User: My starting design is an 84-residue minibinder against the bacterial mRNA interferase HigB.

Target: MRVIALSTLKVFWENDSSRADAIQPTLAWHRHALKADWSLPAEVKADFKNASILKDGRAVFNIAGNKYRLVVWINYPYKIVYIRFIGTHAQYDRIDAQTI

Starting design: SLQDRKDEELQEAIELDISDAEAVLKIVKKDIRKLKAQADDSSKKKALLKMLLRSRKMFQKFLREQKVMHRKEKARRAARAAAQ

How does it sit?

Advisor: Two binder helices lie against HigB. On the first, Asp17 hydrogen-bonds to target Ser7, and Asp31 to target Tyr78. On the second, Phe59 and Phe62 meet target Ile4, while Glu65 forms a salt bridge with target Arg84. All structures and outcomes here are computed predictions, untested by experiment.

User: What about changing binder isoleucine 14 to glutamine, isoleucine 27 to lysine and phenylalanine 62 to methionine?

Advisor: This variant scores far above the start and becomes the working design. Lys27 gains contact with target Tyr78, while Gln14 stays peripheral. Flexible Met62 lies against target Tyr82 and Arg84 instead of Ile4 and Ala5, and binder Phe59 reaches target Trp73. No substitution can be credited alone.

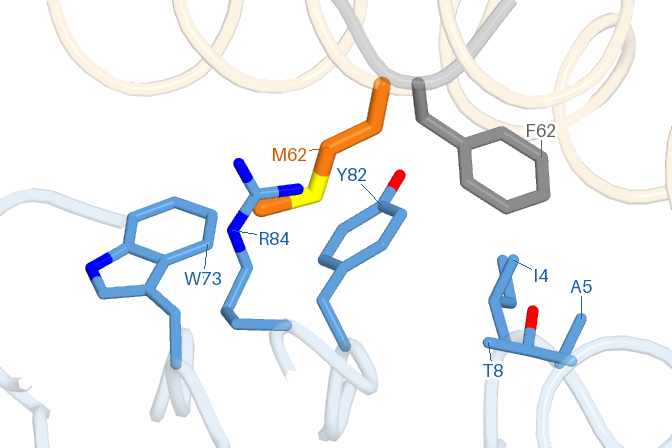
Phenylalanine 62 to methionine, with the old side chain gray, the new orange, and target residues including Tyr82 and Arg84 blue. In every panel, a dashed line is a polar contact in that particular model; only those that persist from model to model count as bonds in the text.

User: Leucine 10 to asparagine and serine 55 to isoleucine?

Advisor: The pair is predicted to be very harmful, leaving no reliable placement. Leu10 rested on target Ser7 and Val11, and Ser55 hydrogen-bonded to target Asn75. Either reversal of polarity could be responsible.

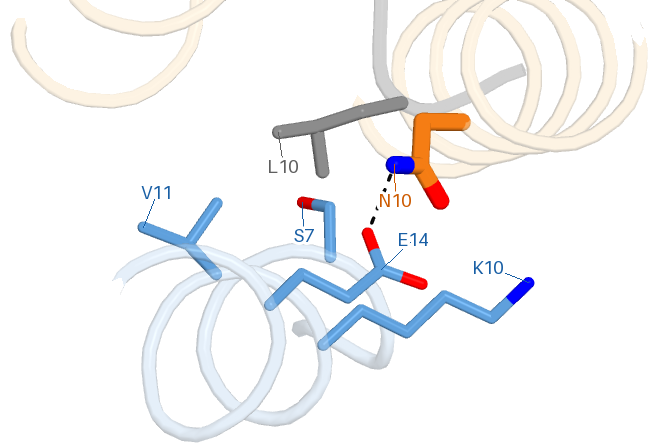
Leucine 10 to asparagine, near target Ser7 and Val11.

User: Glutamate 22 to lysine, with methionine 62 to phenylalanine?

Advisor: That scores far below the working design. Phe62 returns to target Ile4 and Ala5, and binder Phe59 loses target Trp73, Asn75 and Tyr78. Position 22 makes no lasting contact, so the rigid ring is the likelier cause.

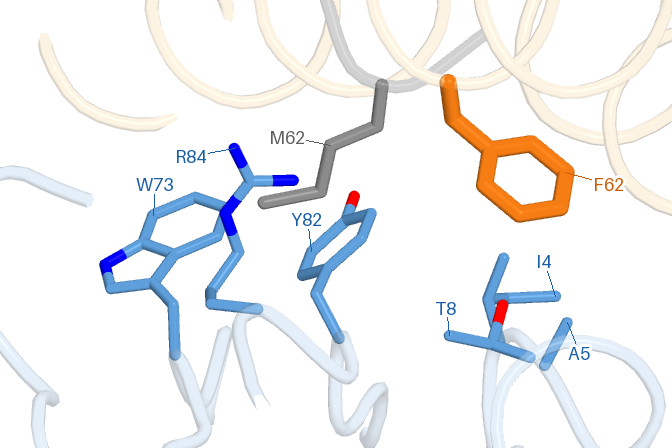
Methionine 62 to phenylalanine, near target Ile4, Ala5 and Trp73.

User: How about glutamine 14 to isoleucine and aspartate 41 to serine?

Advisor: They are predicted to be harmless, but are not kept. Ile14 settles against target Ser7, which glutamine only grazed, and loop position 41 stays off the interface.

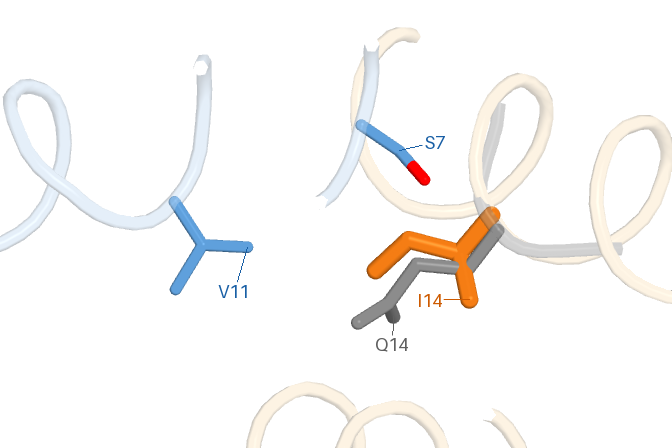
Glutamine 14 to isoleucine, beside target Ser7 and Val11.

User: Alanine 21 to aspartate, arginine 54 to proline and glutamate 65 to phenylalanine?

Advisor: Together they score far below the working design. Asp21 gains a hydrogen bond to target Tyr82, but puts charge against target Ile4. Phe65 touches target Arg84 without the salt bridge, and proline may distort the second helix.

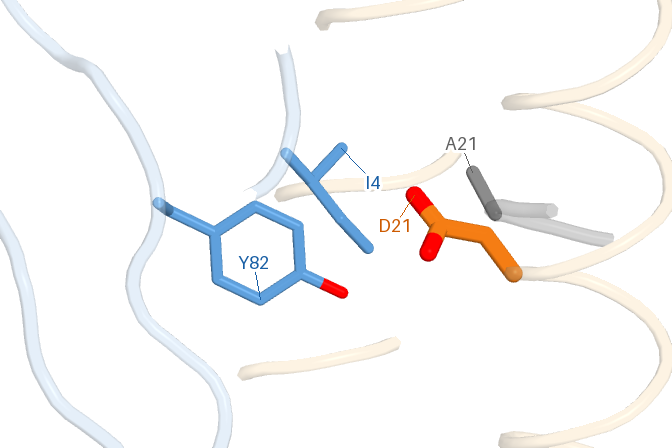
Alanine 21 to aspartate, beside target Ile4 and Tyr82.

User: Valine 28 to leucine, glutamate 65 to arginine and arginine 76 to alanine?

Advisor: This combination scores far lower, and its placement is uncertain. Val28 touched target Tyr78, while Arg76 was marginal. Arg65 might repel target Arg84, which glutamate attracted.

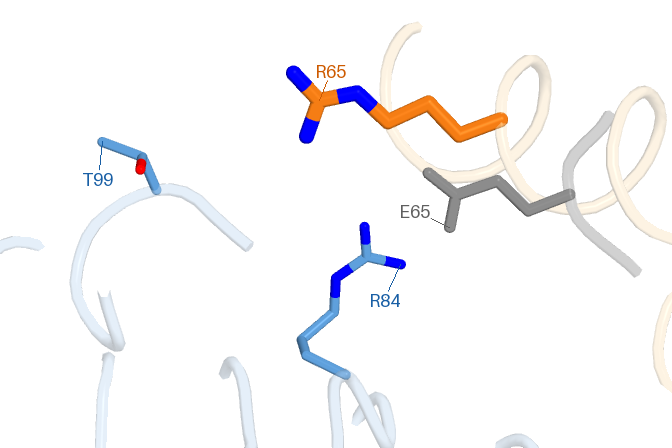
Glutamate 65 to arginine, near target Arg84 and Thr99.

User: What of aspartate 31 to valine with glutamate 65 to glutamine?

Advisor: The predicted harm is large, with no dependable structure to inspect. Valine cannot keep the hydrogen bond to target Tyr78, nor neutral glutamine the salt bridge to target Arg84.

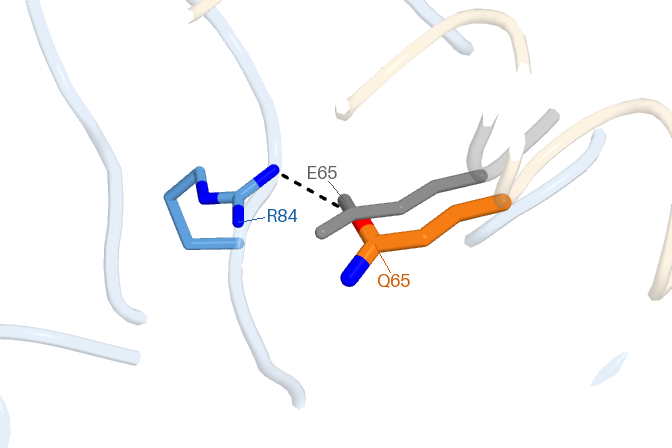
Glutamate 65 to glutamine, beside target Arg84.

User: Valine 28 to isoleucine, lysine 61 to histidine and glutamate 65 to proline?

Advisor: These score far below the working design, without a settled binding arrangement. Replacing Lys61 might ease repulsion from target Arg84, but Pro65 removes that arginine's partner and probably disrupts the helix.

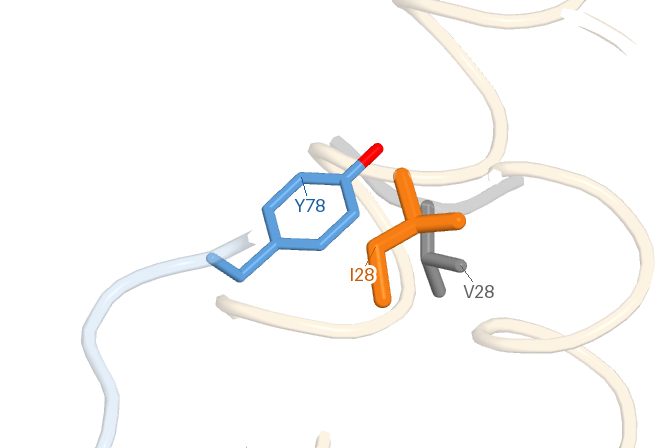
Valine 28 to isoleucine, beside target Tyr78.

User: Leucine 25 to isoleucine and glutamate 73 to serine?

Advisor: The variant scores about level, so the working design stands. Position 25 has no stable target contact, and Ser73 gives up only a glancing touch on target Asn15.

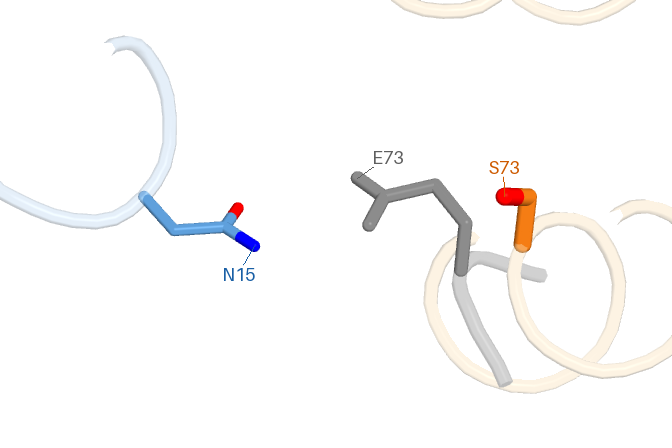
Glutamate 73 to serine, near target Asn15.

User: Leucine 10 to methionine, aspartate 20 to methionine and arginine 76 to alanine?

Advisor: This set is predicted to be harmless, though it is not carried forward. Met10 still covers target Val11, and Ala76 loses little. Met20 trades the salt bridge with target Arg2 for packing against both Arg2 and Ile4, which may compensate.

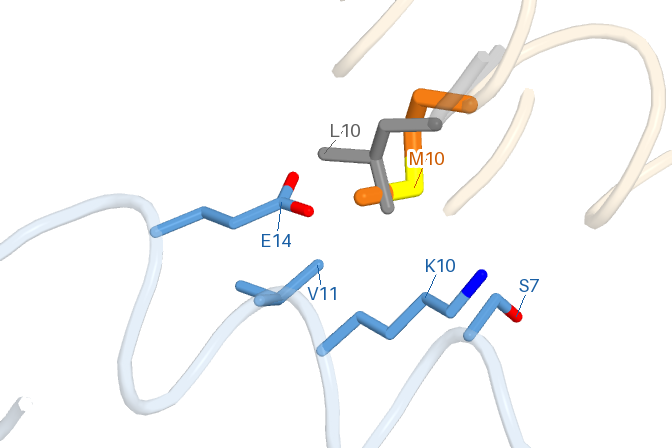
Leucine 10 to methionine, near target Lys10 and Val11.

User: What happens with alanine 21 to tryptophan and methionine 58 to glutamate?

Advisor: They score below the working design. Trp21 spreads across target Ile4, Ile80 and Tyr82, and Glu58 adds a hydrogen bond to target Asn75. However, the binder shifts, perhaps to fit the bulky ring, and its Leu10 loses target Ser7 and Val11.

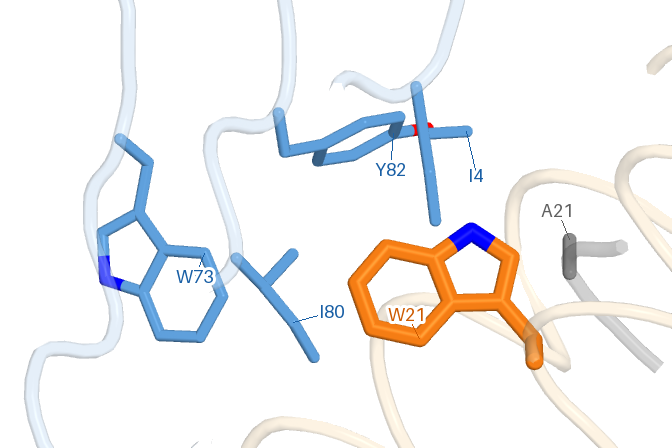
Alanine 21 to tryptophan, near target Ile4, Ile80 and Tyr82.

User: Lysine 61 to leucine and methionine 62 to phenylalanine?

Advisor: That is predicted to be very harmful. Leu61 removes a positive charge near target Arg84, but Phe62 again reaches target Ile4 and Ala5 while binder Phe59 loses target Trp73 and Asn75. The neighbouring phenylalanines may compete for room.

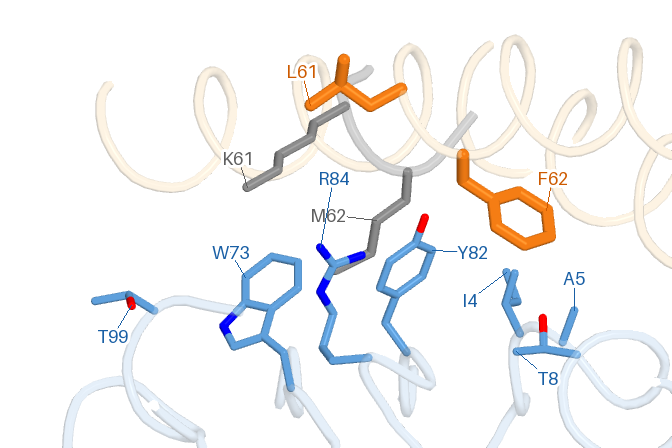
Methionine 62 to phenylalanine and lysine 61 to leucine, near target Tyr82 and Arg84.

User: Aspartate 17 to leucine and valine 28 to phenylalanine?

Advisor: The pair scores far lower and cannot be placed reliably. Leucine cannot reproduce Asp17's hydrogen bonds to the backbone and side chain of target Ser7, and Phe28 might crowd target Tyr78.

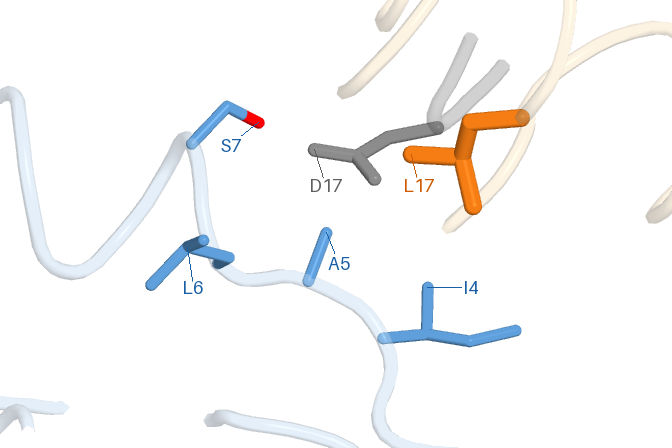
Aspartate 17 to leucine, near target Ala5 and Ser7.

User: Glutamine 14 to leucine, aspartate 20 to methionine and methionine 62 to phenylalanine?

Advisor: This variant scores far below the working design. Leu14 rests on target Ser7, and Met20 on target Arg2 and Ile4, resembling changes tolerated earlier. Suspicion falls on Phe62, as binder Phe59 again loses target Trp73 and Asn75.

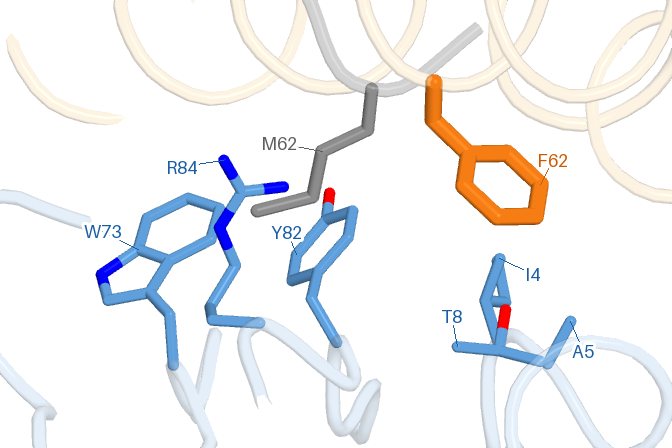
Methionine 62 to phenylalanine, with target Ile4, Trp73 and Tyr82.

User: Methionine 58 to valine, phenylalanine 59 to leucine and glutamate 65 to alanine?

Advisor: Together they are predicted to be harmful. Val58 adds contact with target Tyr82 and Arg84, but the smaller Leu59 keeps only Tyr82 from the broad target patch that phenylalanine covered. Ala65 also forfeits the salt bridge.

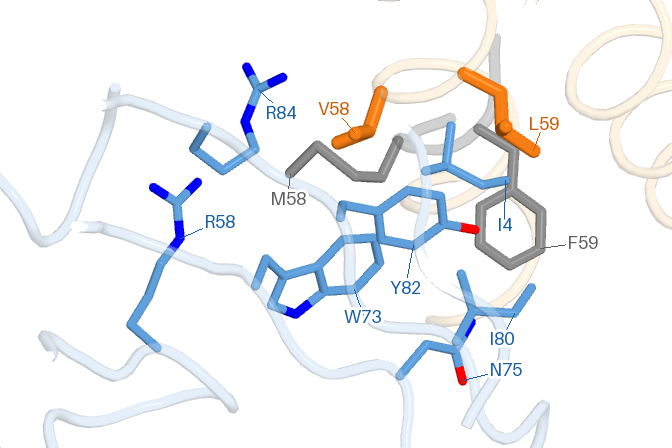
Phenylalanine 59 to leucine and methionine 58 to valine, near target Trp73 and Tyr82.

User: Methionine 51 to phenylalanine and methionine 62 to glutamine?

Advisor: This scores above the working design and replaces it. Phe51 rests on target Pro77, as methionine did. Gln62 stays against target Tyr82 and adds hydrogen bonds to target Arg84 and the backbone of Ile4 and Ile83. Its amide, both donor and acceptor, plausibly explains the gain, though Phe51 may contribute.

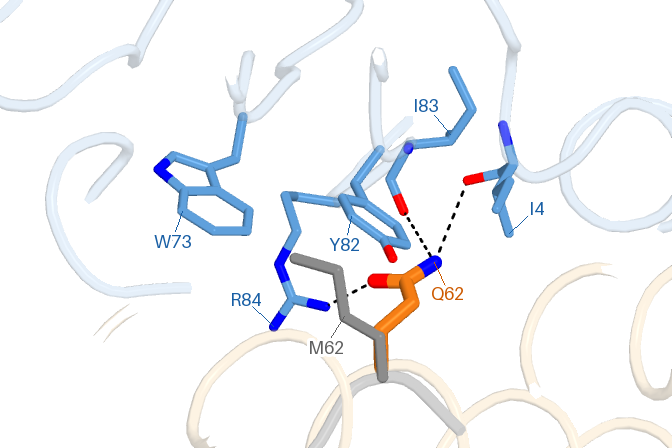
Methionine 62 to glutamine, among target Ile4, Tyr82, Ile83 and Arg84.

User: Aspartate 31 to valine and glutamine 62 to tryptophan?

Advisor: They score far below the new working design, with no trustworthy placement. Val31 cannot hydrogen-bond to target Tyr78, and tryptophan is probably too bulky to reproduce Gln62's bonds.

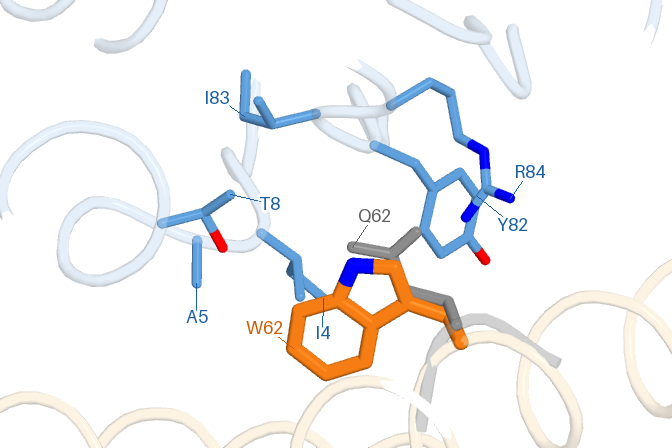
Glutamine 62 to tryptophan, near target Ile4, Ile83 and Arg84.

User: Glutamine 14 to serine, glutamate 65 to tyrosine and methionine 69 to tyrosine?

Advisor: The set is predicted to be very harmful. Ser14 stays marginal, and Tyr69 gains a hydrogen bond to the backbone of target Ser7. But Tyr65 exchanges the salt bridge for contact with target Thr8, and Gln62 loses its bond to target Ile83, losses that probably outweigh the gain.

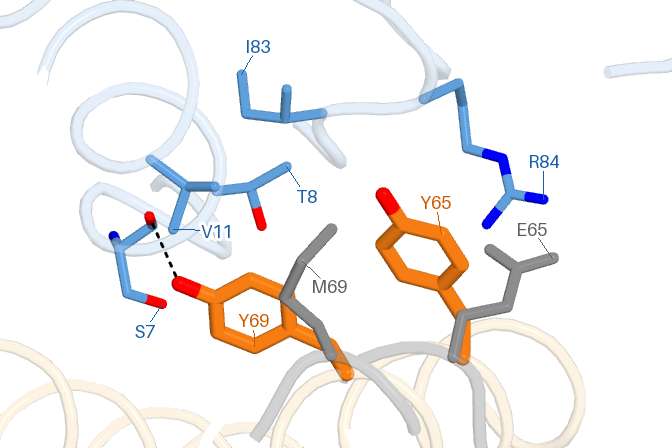
Methionine 69 to tyrosine and glutamate 65 to tyrosine, near target Ser7, Thr8 and Arg84.

User: Which design comes out best?

Advisor: The one carrying Gln14, Lys27, Phe51 and Gln62. It scores far above the start, with a confidently predicted interface.

Final design: SLQDRKDEELQEAQELDISDAEAVLKKVKKDIRKLKAQADDSSKKKALLKFLLRSRKMFQKQLREQKVMHRKEKARRAARAAAQ

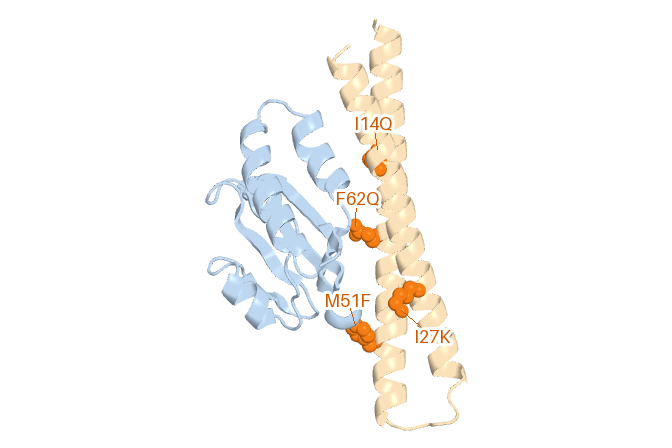
The final complex, with the target pale blue, the binder pale orange and side chains that differ from the start as orange spheres.

User: What does this target want from a binder?

Advisor: The predictions favor a slender side chain at binder position 62, ideally glutamine bonding to the target backbone, beside an aromatic Phe59 covering target Trp73, Asn75, Tyr78 and Tyr82. They also favor an acidic Glu65 facing target Arg84: every variant replacing it scores lower, although each carries other substitutions. With the same caveat, they favor keeping Asp17, Asp31 and Ser55 as hydrogen-bond partners for target Ser7, Tyr78 and Asn75, respectively.

Binder positions 14, 20, 25, 41, 73 and 76 appear more forgiving. The choices to avoid, by these predictions, are aromatic rings at 62, hydrophobic replacements for those polar anchors, and probably proline within the second helix.